Client: My target is a copper binding protein from Candidatus Ishikawaella capsulata: MAYLTKEIYLMEVQSAIIVWCTVPDQATAEMLAKETLKEKITTCVTILPHVKSIYLWENNIVTSDELQMLFKGNACHQQELFKLIKKLHPYKLPEIFSILIDSGEAKYLTWLY

My starting binder is a nanobody: QVQLQESGGGLVQAGGSLRLSCAASGTTFSASSPGWYRQAPGKEREFVATIYTGGIIYYADSVKGRFTISRDNAKNTVYLQMNSLKPEDTAVYYCAVLPPYIRSTRYWGQGTQVTVSS

Predicted structure:
């Protein structure tokens, strides 16, 4: 059990992540992508246009037209990436969370690292 | 409740300069992301410049080096200094602000006409 736990930690240091974050417009998406790439805390940023977010806010159903950002890179940069996105994001409480990439094509994952 | 009023538009010769102002009222938004957009006749509204949280300023490629956005938080006012104006800069210029809500709606001013004659 203990040596298995150490191996899991070592695997996690070399893990890839996708950070999910919604933004209000293309200009914001491009600004966040460029700033995070300049800091080398993400490797690839994918922008999905024309998404809708539907949610309850102050007892009303709200619909927002947004873009979905996917920041892909090494998990070791996760906290720095969260902090920079939050610092620059125009929302007071932006959507920022990560998903571990369980597996992928080996050369692609090596490039993300 | 948020209201935006643009001023400073007008007719100018190519190569000239104008400074647009936008005053906000309603509530004070020190953490807002104010910006400028423009719409030429028969075209879609296009992005010009925005000041993002953290002080990052972003410009459309077509105006980089010629336009400068700035803000005076004490006066709740955002500015657009437009230099080296071209006829293709002719448009209605709109002030916009994205309030710092969880997921917010952008508020727009009524616009000010800028006309650049050749």
């Amino acid at each position: 059990m203990a040596y298995l736990t150490k191996e899991i930690y070592l695997m996690e240091v070399q893990s890839a992540i996708i950070v999910w974050c919604t933004v209000p417009d293309q200009a914001t998406a491009e600004m966040l992508a460029k700033e995070t790439l300049k800091e080398k805390i993400t490797t690839c940023v994918t922008i999905l246009p024309h998404v809708k977010s539907i949610y309850l806010w102050e007892n009303n159903i709200v619909t927002s037209d947004e873009l979905q950002m996917l920041f892909k890179g090494n998990a070791c940069h996760q906290q720095e990436l969260f902090k920079l996105i939050k610092k620059l994001h125009p929302y007071k409480l932006p959507e920022i969370f990560s998903i571990l990439i369980d597996s992928g094509e080996a050369k692609y994952l090596t490039w993300l690292y | 409740q948020v209201q935006l009023q643009e001023s400073g538009g007008g007719l100018v010769q190519a190569g000239g300069s104008l400074r647009l102002s936008c005053a906000a009222s309603g509530t004070t938004f020190s953490a807002s992301s104010p910006g400028w957009y423009r719409q030429a006749p028969g075209k879609e509204r296009e992005f010009v410049a925005t000041i993002y949280t953290g002080g990052i300023i972003y410009y459309a490629d077509s105006v980089k080096g010629r336009f400068t956005i700035s803000r005076d938080n004490a006066k709740n006012t955002v500015y657009l200094q437009m230099n080296s104006l071209k006829p293709e800069d002719t448009a209605v210029y709109y002030c916009a602000v994205l309030p710092p809500y969880i997921r917010s709606t952008r508020y727009w001013g009524q616009g000010t006409q800028v006309t650049v004659s050749s």

Where does it sit?

Consultant: Its CDR2 lies against the target's helices, around T28, M31 and L88. CDR3 reaches the target's loops at P24 and P90 to K92, and its strands near Y55 and the acidic E66. Numbering is sequential along each chain, without an antibody scheme. All structures and outcomes here are computed predictions, with nothing measured experimentally.

Client: What does P99D in CDR3 do?

Consultant: It is predicted to stabilize the complex greatly, and this design becomes the template for further mutations. Proline only grazes target P90, and aspartate only grazes target Y91. Nearby, however, binder Y101 gains packing against target W57 and K92, and binder R103 gains a backbone hydrogen bond to target S64. Removing the rigid proline may let the loop settle.

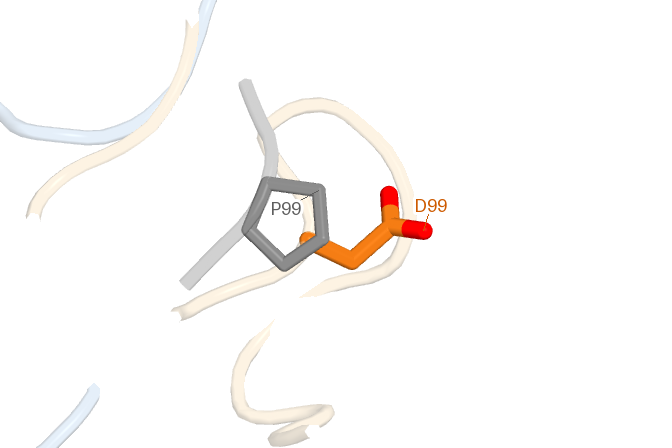
P99D, with no target residue close enough to draw; close-ups show old side chains in gray, new ones in orange and target residues in blue. The close-ups each come from a single predicted structure, whose polar contacts are dashed; the text goes by what most predictions agree on, which may be fewer bonds.

Client: And Y52W in CDR2?

Consultant: The predicted effect is negative, so the template stays. Tyrosine hydrogen-bonds to target T28. Tryptophan still lies against target T28 and M31 and adds A27, but loses that bonding and the contact with target P90. Binder Y58 also loses its hydrogen bond to target K34.

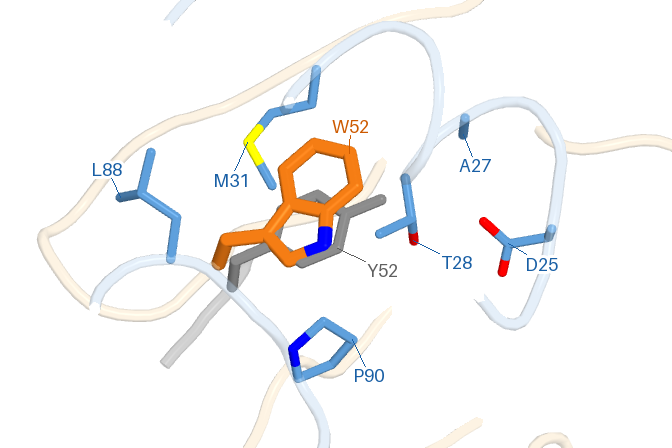
Y52W beside target A27, T28, M31 and P90.

Client: What about S33G in CDR1, Y52L and T53I in CDR2, and I102Y in CDR3?

Consultant: That design is far less likely to bind, by the model, and has no reliable placement. Leucine lacks the hydroxyl that binder Y52 offers target T28, but the other mutations could contribute too.

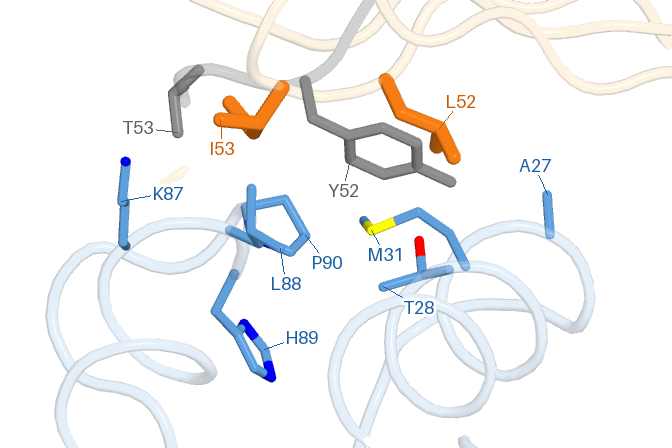
Y52L and T53I near target T28, M31, K87 and H89.

Client: Suppose we combine I56L in CDR2 with Y101F, I102L and S104R in CDR3?

Consultant: The modelled interface deteriorates sharply. Binder R104 forms a salt bridge with target E66, yet positions 101 and 102 both let go of target W57, and binder R103 loses its hold on target Y55. The new charge pair apparently cannot make up for a disturbed loop.

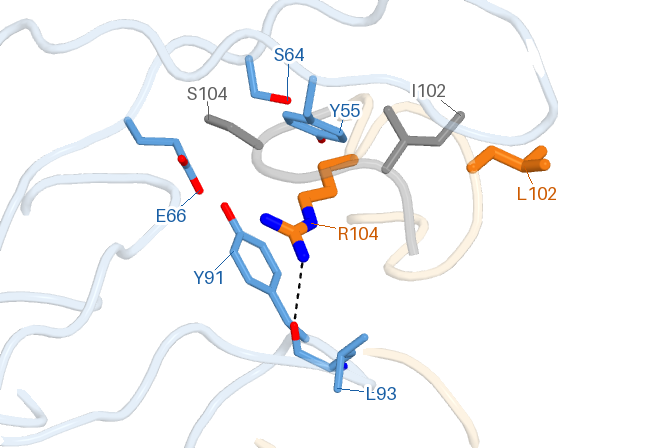
S104R and I102L near target Y55, E66 and Y91, with the old binder laid onto the new pose.

Client: How does P100K in CDR3 fare alone?

Consultant: It is predicted to destabilize the complex severely. Proline rests against target K92, and their backbones share a hydrogen bond. The lysine variant cannot be placed with confidence, so a looser loop or repulsion between the lysines is only a guess.

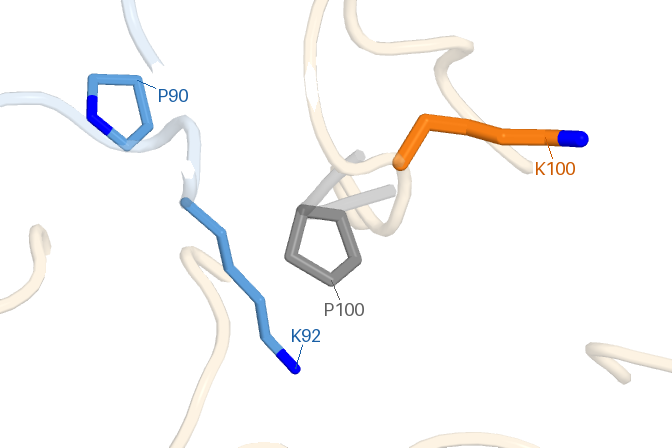
P100K beside target P90 and K92.

Client: What comes of T53V and I56F in CDR2, with S104G and R106H in CDR3?

Consultant: The modelled interface improves, and all four enter the template. The larger F56 covers target E35 as well as M31 and L88. Glycine gives up serine's side-chain hydrogen bonds, and histidine trades a salt bridge with target D25 for a hydrogen bond. Meanwhile, binder R103 gains a hydrogen bond to target T22 and a salt bridge with target E95. Glycine may give its neighbor room, but no single mutation can take the credit.

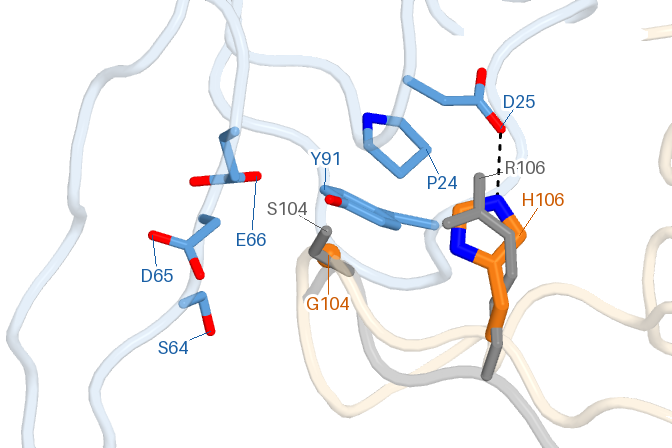
S104G and R106H among target P24, D25, D65 and Y91.

Client: How about S33Y, F56D, R103Y and G104M, across all three loops?

Consultant: The predicted effect is strongly negative, and no dependable structure emerges. Plausibly, aspartate suits the nonpolar target M31 and L88 poorly, while tyrosine cannot replace arginine's salt bridges with target E66 and E95.

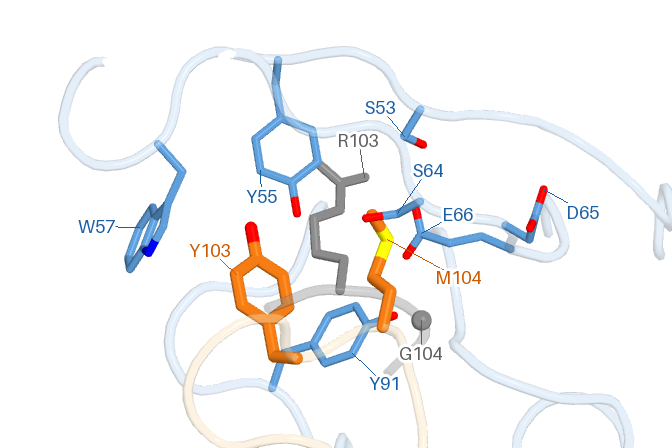
R103Y and G104M near target Y55, E66 and Y91, with the variant laid onto the earlier design's pose.

Client: And Y58G in CDR2, with Y101R, I102V and G104M in CDR3?

Consultant: By the model, binding is much less likely, and the binder's position is uncertain. Two aromatic rings disappear, one lying on target M31 and the other on target W57 and K92, though their loss cannot be separated from the other changes.

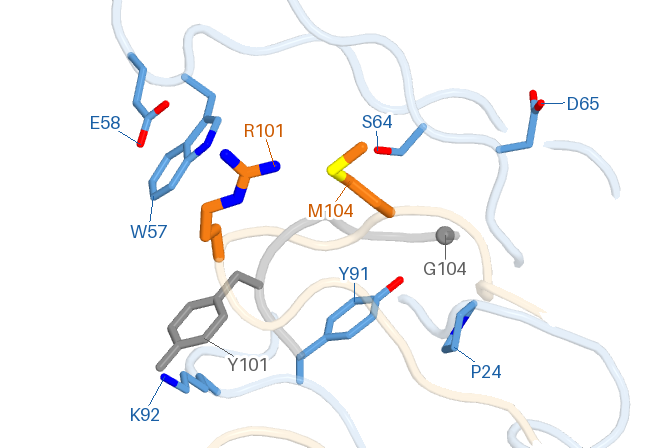
G104M and Y101R near target W57, Y91 and K92.

Client: What happens with Y58F, P100F, I102N and R103F in those same loops?

Consultant: The modelled interface deteriorates greatly. Binder F103 keeps the backbone hydrogen bonds to target Y55 and S64, but has no charge to pair with target E66 and E95. Binder F58 loses the hydrogen bond to target K34, and F100 the one to target K92. A new salt bridge from binder D61 to target K34 does not rescue the design.

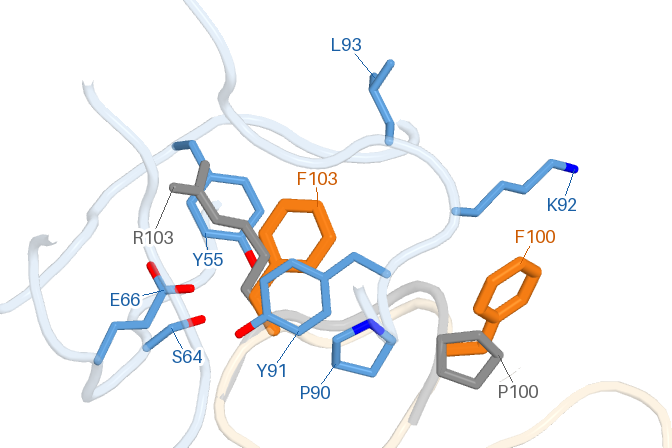
R103F and P100F beside target Y55, E66, Y91 and K92.

Client: What of Y52R, Y101G, R103Q and G104E?

Consultant: Together they are predicted to destabilize the complex heavily, leaving no trustworthy contacts to read. CDR3 loses a positive charge and gains a negative one near the target's glutamates, a likely mismatch, and two interface tyrosines go as well.

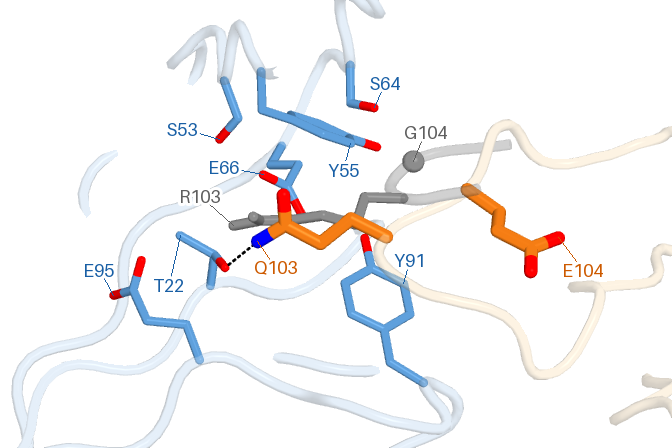
R103Q and G104E near target T22, E66 and E95.

Client: Take S32H and S33A in CDR1, plus F56L and G104S.

Consultant: This round has a large negative predicted effect. The CDR1 positions make little or no contact before or after, and leucine meets the same target residues as phenylalanine. Serine regains hydrogen bonds to the target backbone at P24 and D65, but binder R103 loses its bond to target T22, and framework Y37 its bond to target D25. Bonds gained locally can come with losses elsewhere.

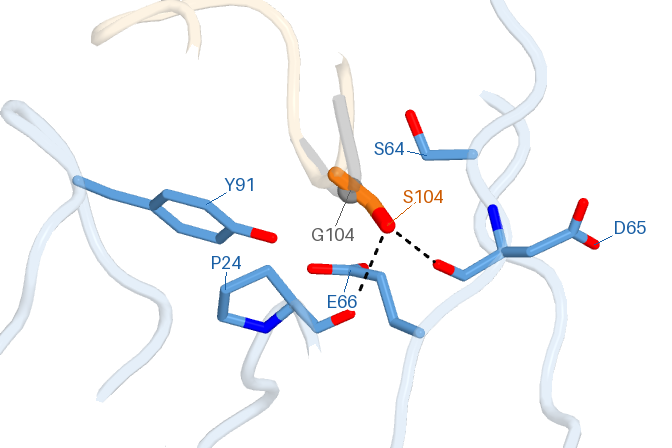
G104S beside target P24, D65 and Y91.

Client: And S33A and P34T in CDR1, with L98I and T105K in CDR3?

Consultant: This design is more likely to bind, by the model, and becomes the template. Isoleucine sits on target P24 and P90 as leucine does, while the other three positions hardly engage the target. Binder Y58 gains packing against target E30 and K34, but the contacts do not clearly explain the improvement.

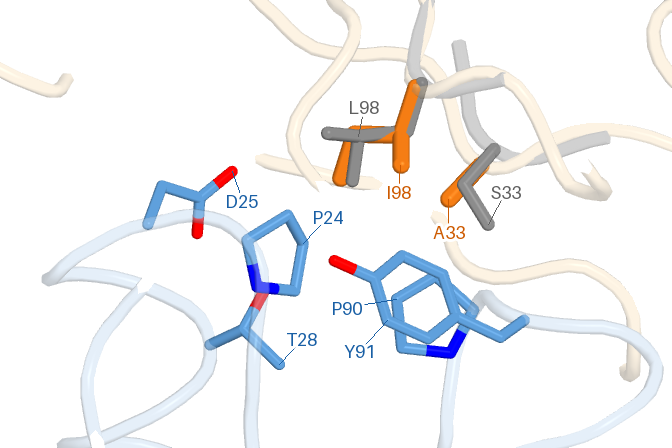
L98I and S33A near target P24, T28 and P90.

Client: What do Y52W, I98K, I102V and R103F give?

Consultant: A design far less likely to bind, by the model, with no convincing placement. It puts a charge where isoleucine meets the target's prolines and removes the arginine that pairs with the target's glutamates. Y52W is also unfavorable alone.

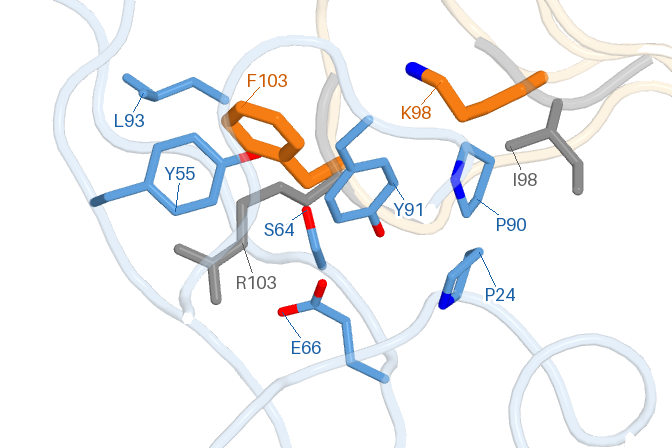
R103F and I98K among target P24, Y55, E66 and P90.

Client: What about R103E by itself?

Consultant: The predicted effect is negative. Glutamate preserves the backbone hydrogen bonds and the packing against target Y55 and Y91. It loses the salt bridges and the hydrogen bonds to target T22 and S53, and brings a like charge close to target E66. That suggests arginine's charged tip matters beyond simply filling space.

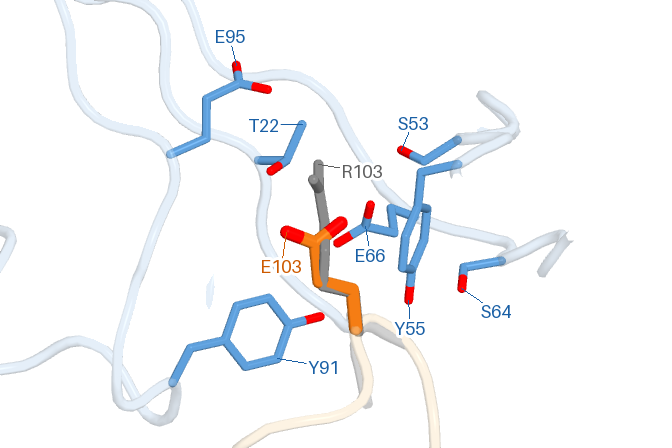
R103E beside target T22, S53, E66 and E95.

Client: And Y52F by itself?

Consultant: The modelled interface deteriorates. The ring stays on target T28 and M31, but the hydrogen bond to T28 and the contact with target P90 vanish. Tryptophan loses the same interactions, which points to the value of tyrosine's hydroxyl.

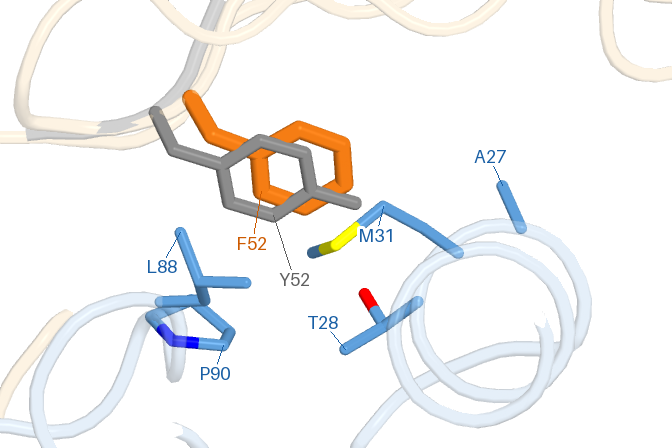
Y52F beside target T28, M31 and P90.

Client: How do G54S, G55A and F56L in CDR2 fare with G104S?

Consultant: They are predicted to destabilize the complex, so the template is unchanged. Binder S54 only brushes target K87 and L88, A55 makes no lasting contact, and L56 keeps phenylalanine's partners. Binder S104 adds a hydrogen bond to the backbone of target D65. These contacts do not explain the decline; perhaps the loops need glycine's flexibility.

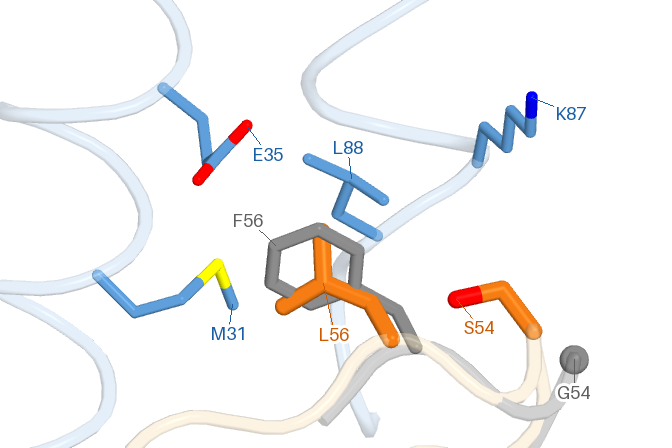
F56L and G54S near target M31, E35, K87 and L88.

Client: Which design comes out best overall?

Consultant: The one carrying S33A, P34T, T53V, I56F, L98I, P99D, S104G, T105K and R106H. Its interface is confidently predicted, and by the model it is far more likely to bind than the starting nanobody: QVQLQESGGGLVQAGGSLRLSCAASGTTFSASATGWYRQAPGKEREFVATIYVGGFIYYADSVKGRFTISRDNAKNTVYLQMNSLKPEDTAVYYCAVIDPYIRGKHYWGQGTQVTVSS

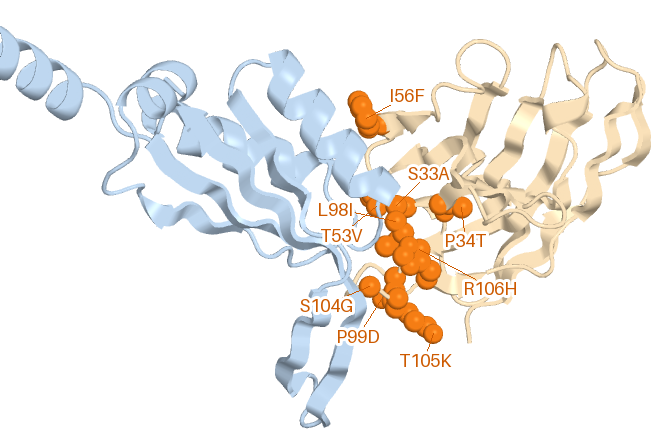
The final complex, with the target pale blue, the binder pale orange and side chains that differ from the start as orange spheres.

Client: So what does this target want from a binder?

Consultant: The predictions favor arginine at binder position 103, pairing with target E66 and E95, and tyrosine at 52, hydrogen-bonding to target T28. Single mutations support both, along with aspartate over proline at 99 and proline over lysine at 100.

With less certainty, they favor aromatic rings at binder 56 and 58 over target M31, a branched nonpolar residue at 98 against target P24 and P90, tyrosine at 101 beside target K92, glycine at 104, and a hydrogen-bonding partner for target D25 at 106.

They argue against reversing the charge at binder 103 or dropping the hydroxyl at 52. Bulky residues at 104 also look unfavorable, although they appear only alongside other mutations.